Researcher: A helix-borne methionine, with several glutamates nearby, marks this site on acyl carrier protein. The binder is a nanobody.

Target: MSDQIFQRVKQIIVKQLGVDEDKVTLEARFIDDLGADSLDTVEVVMAFEEEFGCEISDDASQKIMSVQDAVSFLSENATK

Starting binder: EVQLVESGGGQVETGGSLRLSCQASGSTFSSYSMAWFRQRPGKEREFVATIKSDTGRITYGSSVKGRFTISRDNAKSTVYLQMNSLKPEDTAVYYCYAYTWDDKSWGQGTQVTVSS

Computed backbone of the complex, before any changes:
């Protein structure tokens, strides 16, 4: 389950940010490691909501800084 | 691929109202979640509102909640933003945004100016 969530998160990140799949590790940080700007992170979070069928509040999205943060949040909140 | 064209921007006094429209073409509109963003002078583009395609769930940015209303008409391939109780801080270029988990498209933007 968590590995399937990580793979789905990774594919979204690759698609949205245009990064190499190899760079998307659990430890990778969106801004610092994956080259995202602030608008990129909003778009990525919105794509997560679409894929996983959940709502990610402004407060929660501010705490999602790394791939692991996203996987952890989505593991608890995904409906799909 | 979806193309988006905003309209309805203009100049309005503080306390006034405007209604923005965004016409979509090229793809099945009903499959896309729709959103409005804005870019205030000297600031980064920021989220205003979204309406989800699957559930119809609506979410607003905190600075506009209670004053702005997003809606959509799938038969007309159009999303709307009704803006009430406008403030000078709402002065911005407003952008329509269409998205799925693997696709996204931006409109060209429409200027809204709220004068004192």

Modeller: Every structure and every effect on binding here comes from computation, not experiment. Numbering runs sequentially along each chain, without an antibody scheme. Each edit alters the binder, starting from the best design so far, the baseline.

Researcher: Y97 in the binder's CDR3 loop rests against that target methionine, M46, and against target E43. Can the Y97I variant be expected to out-bind the baseline?

Modeller: No, it is predicted to fall short. No reliable bound arrangement emerges, so I can only suggest that isoleucine is a poor substitute for tyrosine's broad ring.

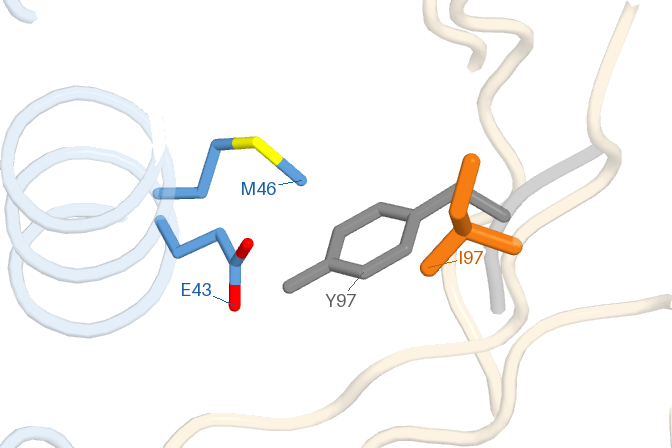
Y97I is shown beside target E43 and M46, with the old side chain gray, the new one orange and target residues blue. These views use one predicted model apiece and draw its polar contacts as dashes; the text counts only contacts that most of the models share.

Researcher: R57 in CDR2 forms a salt bridge with target E55, and W101 in CDR3 leans on target E51. Weaker or stronger: the binder with R57A and W101S?

Modeller: Stronger, by prediction, and both edits enter the baseline. A57 only grazes target E55, while S101 contacts target E50 and hydrogen-bonds to E51. Binder K104 gains contact with target Q16, though binder K52 and D54 lose their bridges to target E50 and K80. A small hydroxyl may suit this acidic patch, but neither edit can be credited alone.

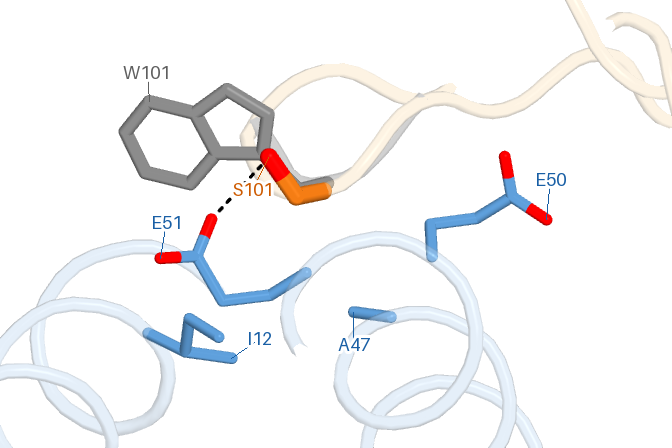
W101S is shown with target I12, A47, E50 and E51.

Researcher: In CDR3, Y97 touches target E43 and M46, while T100 skims target A47 and E50. Determine whether predicted binding rises after Y97F with T100Y.

Modeller: No, it falls steeply, and the binder's placement becomes uncertain. The missing hydroxyl at 97, the added bulk at 100, or both could be responsible.

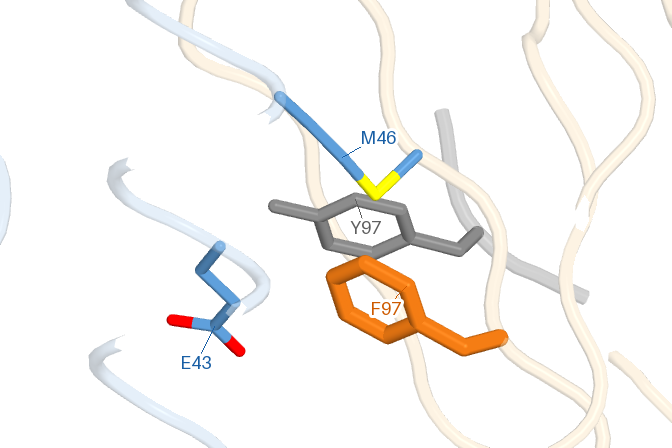
Y97F is shown beside target E43 and M46.

Researcher: Binder K104 in CDR3 bridges to target E43 and hydrogen-bonds to Q16; binder Y97 lies against target E43 and M46. Does Y97R with K104H compromise modelled binding?

Modeller: Yes, it does. R97 forms a salt bridge with target E43 but leaves M46, H104 hardly reaches its old partners, and binder W106 stops packing against target E43. The new charge pair apparently cannot repay the combined losses.

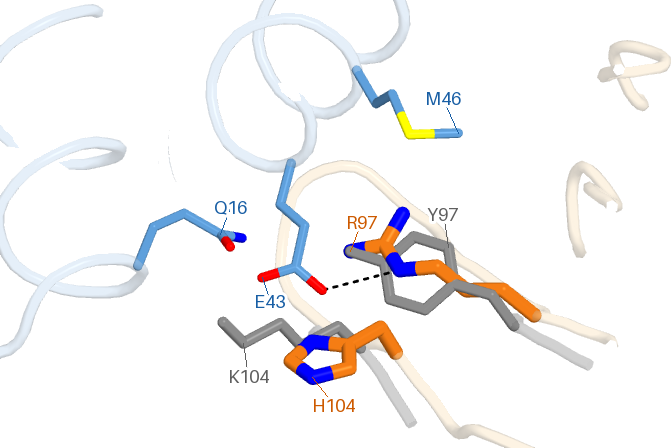
Y97R and K104H are shown with target Q16, E43 and M46.

Researcher: K52 in CDR2 pairs with target E49. If we swap in K52R, does the binder hold on any differently?

Modeller: Yes, its predicted hold weakens. R52 bridges to target E50 instead, and binder K104 loses target Q16. The charge is unchanged, so the side chain's shape and choice of partner probably matter.

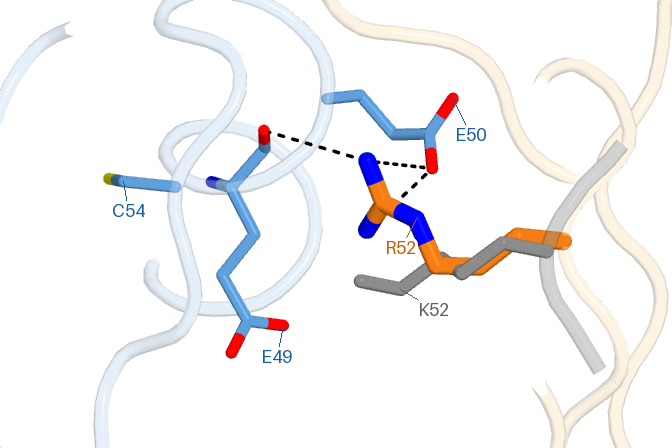
K52R is shown with target E49, E50 and C54.

Researcher: Y99 in CDR3 sits against target M46 and E50. If the Y99F variant were made, would it lose grip?

Modeller: Yes, its grip is expected to loosen. F99 touches the same residues, so the contacts don't explain the drop, though the hydroxyl is the only chemical difference.

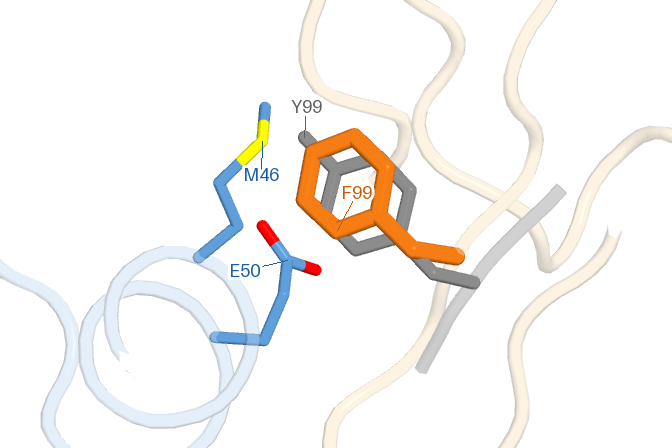
Y99F is shown beside target M46 and E50.

Researcher: D54 in CDR2 now scarcely reaches target K80. Can the D54E variant out-bind the baseline?

Modeller: Yes, the prediction is that it can, so D54E is kept. E54 forms a salt bridge with target K80, although binder W106 loses its packing against target E43. The extra methylene likely brings the same negative charge within reach of the lysine.

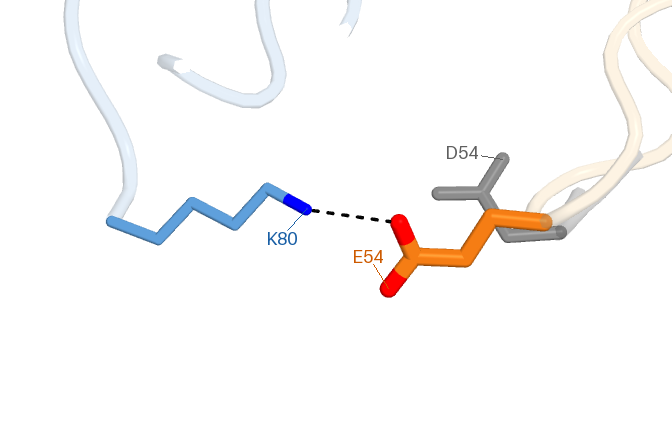
D54E is shown beside target K80.

Researcher: Binder K52 lies against target E49 and bridges to it, while D103 in CDR3 has no lasting target contact. Weaker or stronger: the binder with K52H and D103Y?

Modeller: Much weaker, as computed. H52 trades the bridge for a hydrogen bond to target E50, Y103 finds no steady partner, and binder W106 regains packing against target E43. A mostly neutral histidine may serve these glutamates poorly, but D103Y could share the blame.

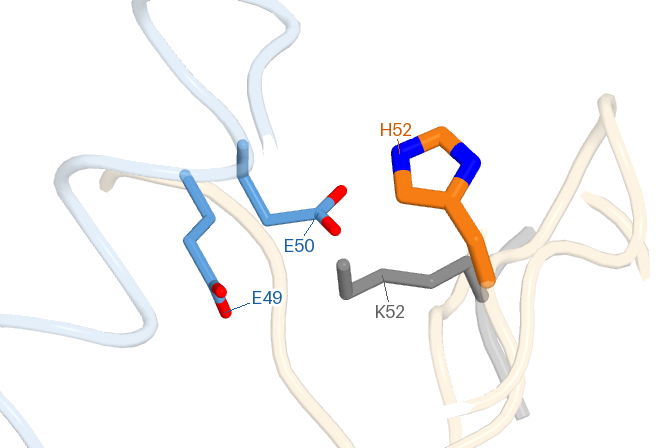
K52H is shown with target E49 and E50.

Researcher: S33 in CDR1 hydrogen-bonds to target E50, and binder Y99 covers target M46 and E50. Determine whether binding rises after S33E with Y99V.

Modeller: No, predicted binding falls sharply, with no dependable pose. Repulsion between glutamates and loss of the aromatic ring are both plausible causes, and this variant cannot separate them.

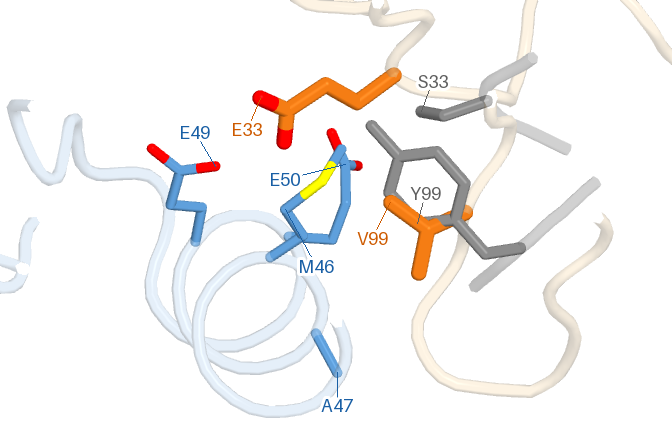
S33E and Y99V are shown with target M46, A47, E49 and E50.

Researcher: Y97A puts a methyl group where the tyrosine meets target E43 and M46. Does it compromise binding relative to the baseline?

Modeller: Yes, computed binding suffers severely. A97 has no stable target contact, and binder F47 also comes away from target M46. The tyrosine may therefore support the packing around it as well as its own.

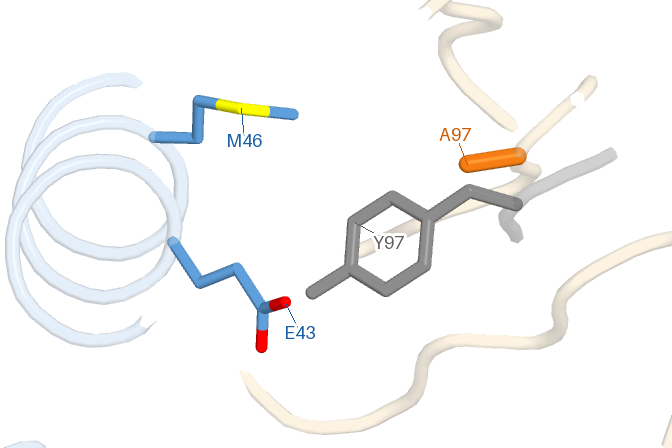
Y97A is shown beside target E43 and M46.

Researcher: If we swap in Y97W, offering target E43 and M46 a larger aromatic group, does the binder hold on differently?

Modeller: Yes, it is predicted to lose much of its hold. Its position is too uncertain to read contacts from, but aromatic character alone seems insufficient here.

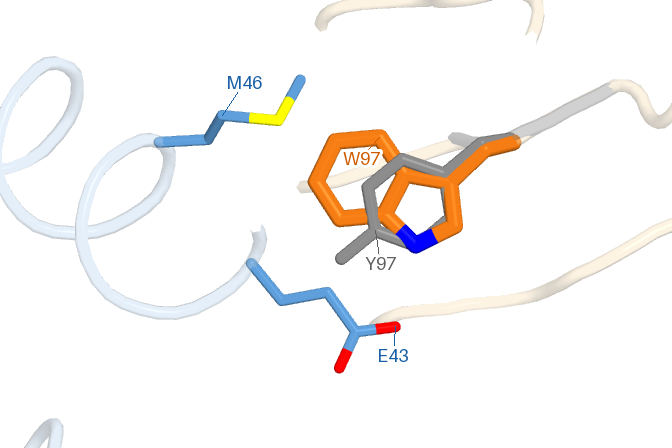
Y97W, laid onto the earlier design's pose, is shown with target E43 and M46.

Researcher: Y97K replaces that same tyrosine, next to target E43 and M46, with a positive side chain. If this variant were made, would it lose grip?

Modeller: Yes, its modelled grip loosens greatly, and no trustworthy pose results. As with arginine, a charge complementary to target E43 appears unable to replace tyrosine's fit.

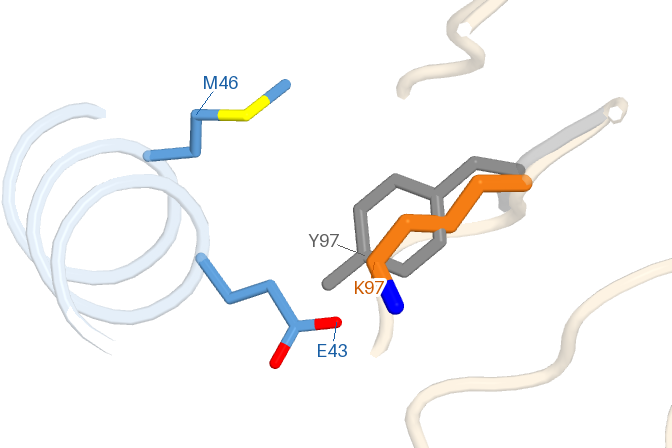
Y97K, overlaid on the earlier design's pose, is shown with target E43 and M46.

Researcher: T50 in the binder's CDR2 just brushes target M46. Can the T50V variant out-bind the baseline?

Modeller: No, it is predicted to fall far short. V50 does settle against target M46, but binder F47 loses its contact there. The new contact may displace a more valuable one, or threonine's hydroxyl may help shape the binder's surface.

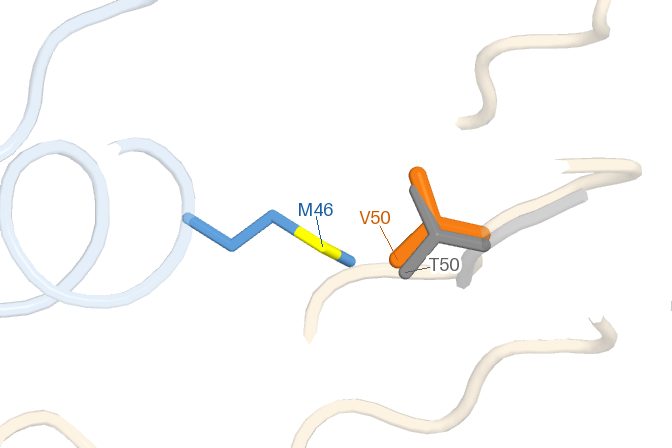
T50V is shown beside target M46.

Researcher: D102 in CDR3 makes only glancing contact with target K15. Weaker or stronger: the binder with D102M?

Modeller: Stronger in the prediction, and D102M joins the baseline. M102 lies along target Q11, I12 and K15, and binder W106 again packs against target E43. Methionine's flexible, nonpolar chain probably covers the isoleucine and the hydrocarbon stems of its neighbours better than a short carboxylate can.

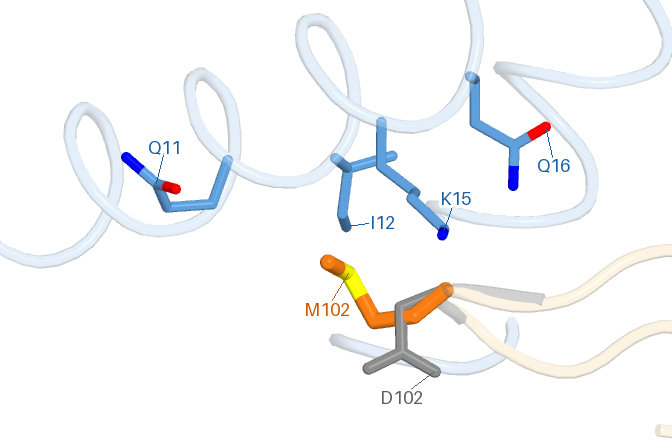
D102M is shown with target Q11, I12, K15 and Q16.

Researcher: Binder S101 touches target E50 and hydrogen-bonds to E51. Determine whether binding rises after S101V.

Modeller: No, computed binding drops a long way. V101 still touches both glutamates and adds target I12, while a backbone hydrogen bond and another from binder K104 form with target Q16. The hydrogen bond to target E51 disappears, however, which suggests that giving this carboxylate a polar partner matters more than adding contacts.

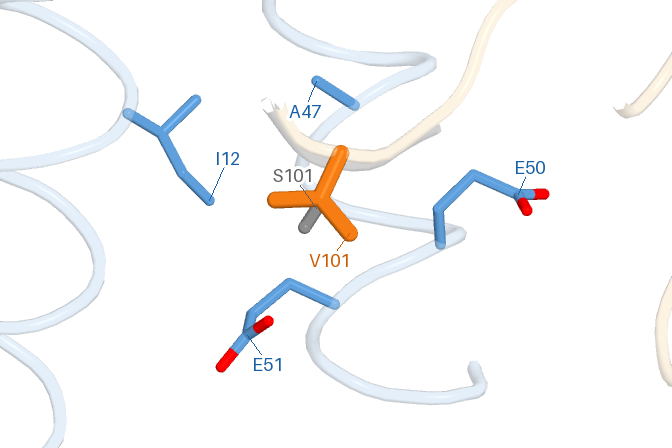
S101V is shown with target I12, A47, E50 and E51.

Researcher: Binder S33 and S101 hydrogen-bond to target E50 and E51, respectively. Does S33T with S101R compromise binding?

Modeller: Yes, heavily, according to the prediction, and the binder cannot be placed with confidence. Both edits add bulk, so crowding is possible at either position.

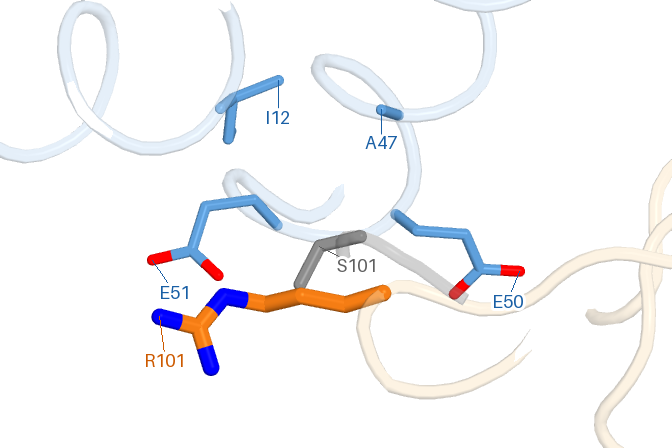
S101R is shown with target I12, A47, E50 and E51.

Researcher: T59 in CDR2 has no persistent contact with the target. If we swap in T59K, does the binder hold on any differently?

Modeller: Not really; predicted binding is about the same, so the baseline keeps T59. K59 bridges to target D58, and binder K52 gains a bridge to target E50. The contacts don't explain the tie, though salt bridges often gain little once the cost of shedding water is paid.

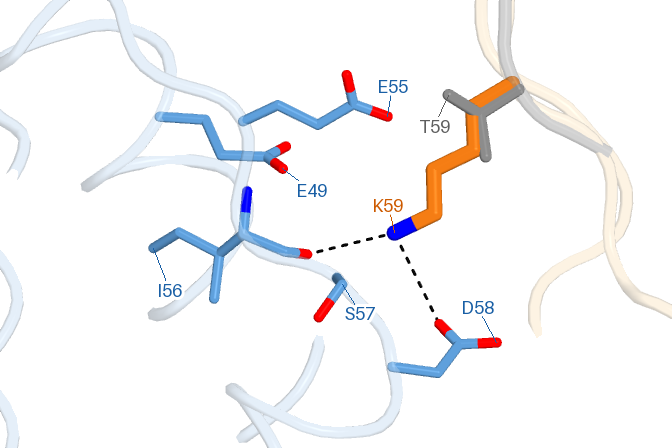
T59K is shown with target E49, E55, I56, S57 and D58.

Researcher: Which design comes out best overall?

Modeller: The one carrying D54E, R57A, W101S and D102M, which is predicted to bind far better than the start, with a confidently modelled interface.

Final binder: EVQLVESGGGQVETGGSLRLSCQASGSTFSSYSMAWFRQRPGKEREFVATIKSETGAITYGSSVKGRFTISRDNAKSTVYLQMNSLKPEDTAVYYCYAYTSMDKSWGQGTQVTVSS

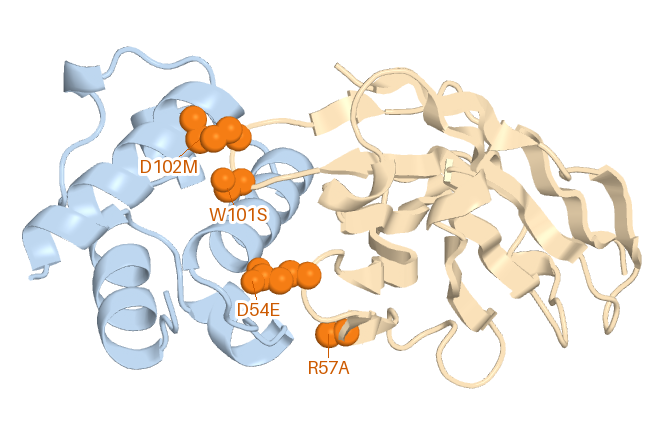
The whole final complex is shown with the target pale blue, the binder pale orange and the side chains changed from the start as orange spheres.

Researcher: What does this target want from a binder?

Modeller: The predictions favor an aromatic core around target M46, built from binder F37, F47, Y97 and Y99. Every variant replacing either tyrosine fares worse, even the conservative Y99F. In the binder's framework, F37, R45 and W106 cover target L39, and binder E44 hydrogen-bonds to target S38, although no edit tests these positions.

Around that core, they favor well-placed polar partners: binder serines at 33 and 101 for target E50 and E51, and binder lysines at 52 and 104 for target E49 and E43. The evidence for positions 33 and 104 comes only from paired edits. Single edits support glutamate at binder position 54, long enough to reach target K80, and methionine at 102, lying against target Q11, I12 and K15.

They disfavor valine in place of binder T50 or S101, and arginine in place of K52. They also caution against trading an established contact for new ones, since extra packing or another salt bridge does not by itself improve predicted binding.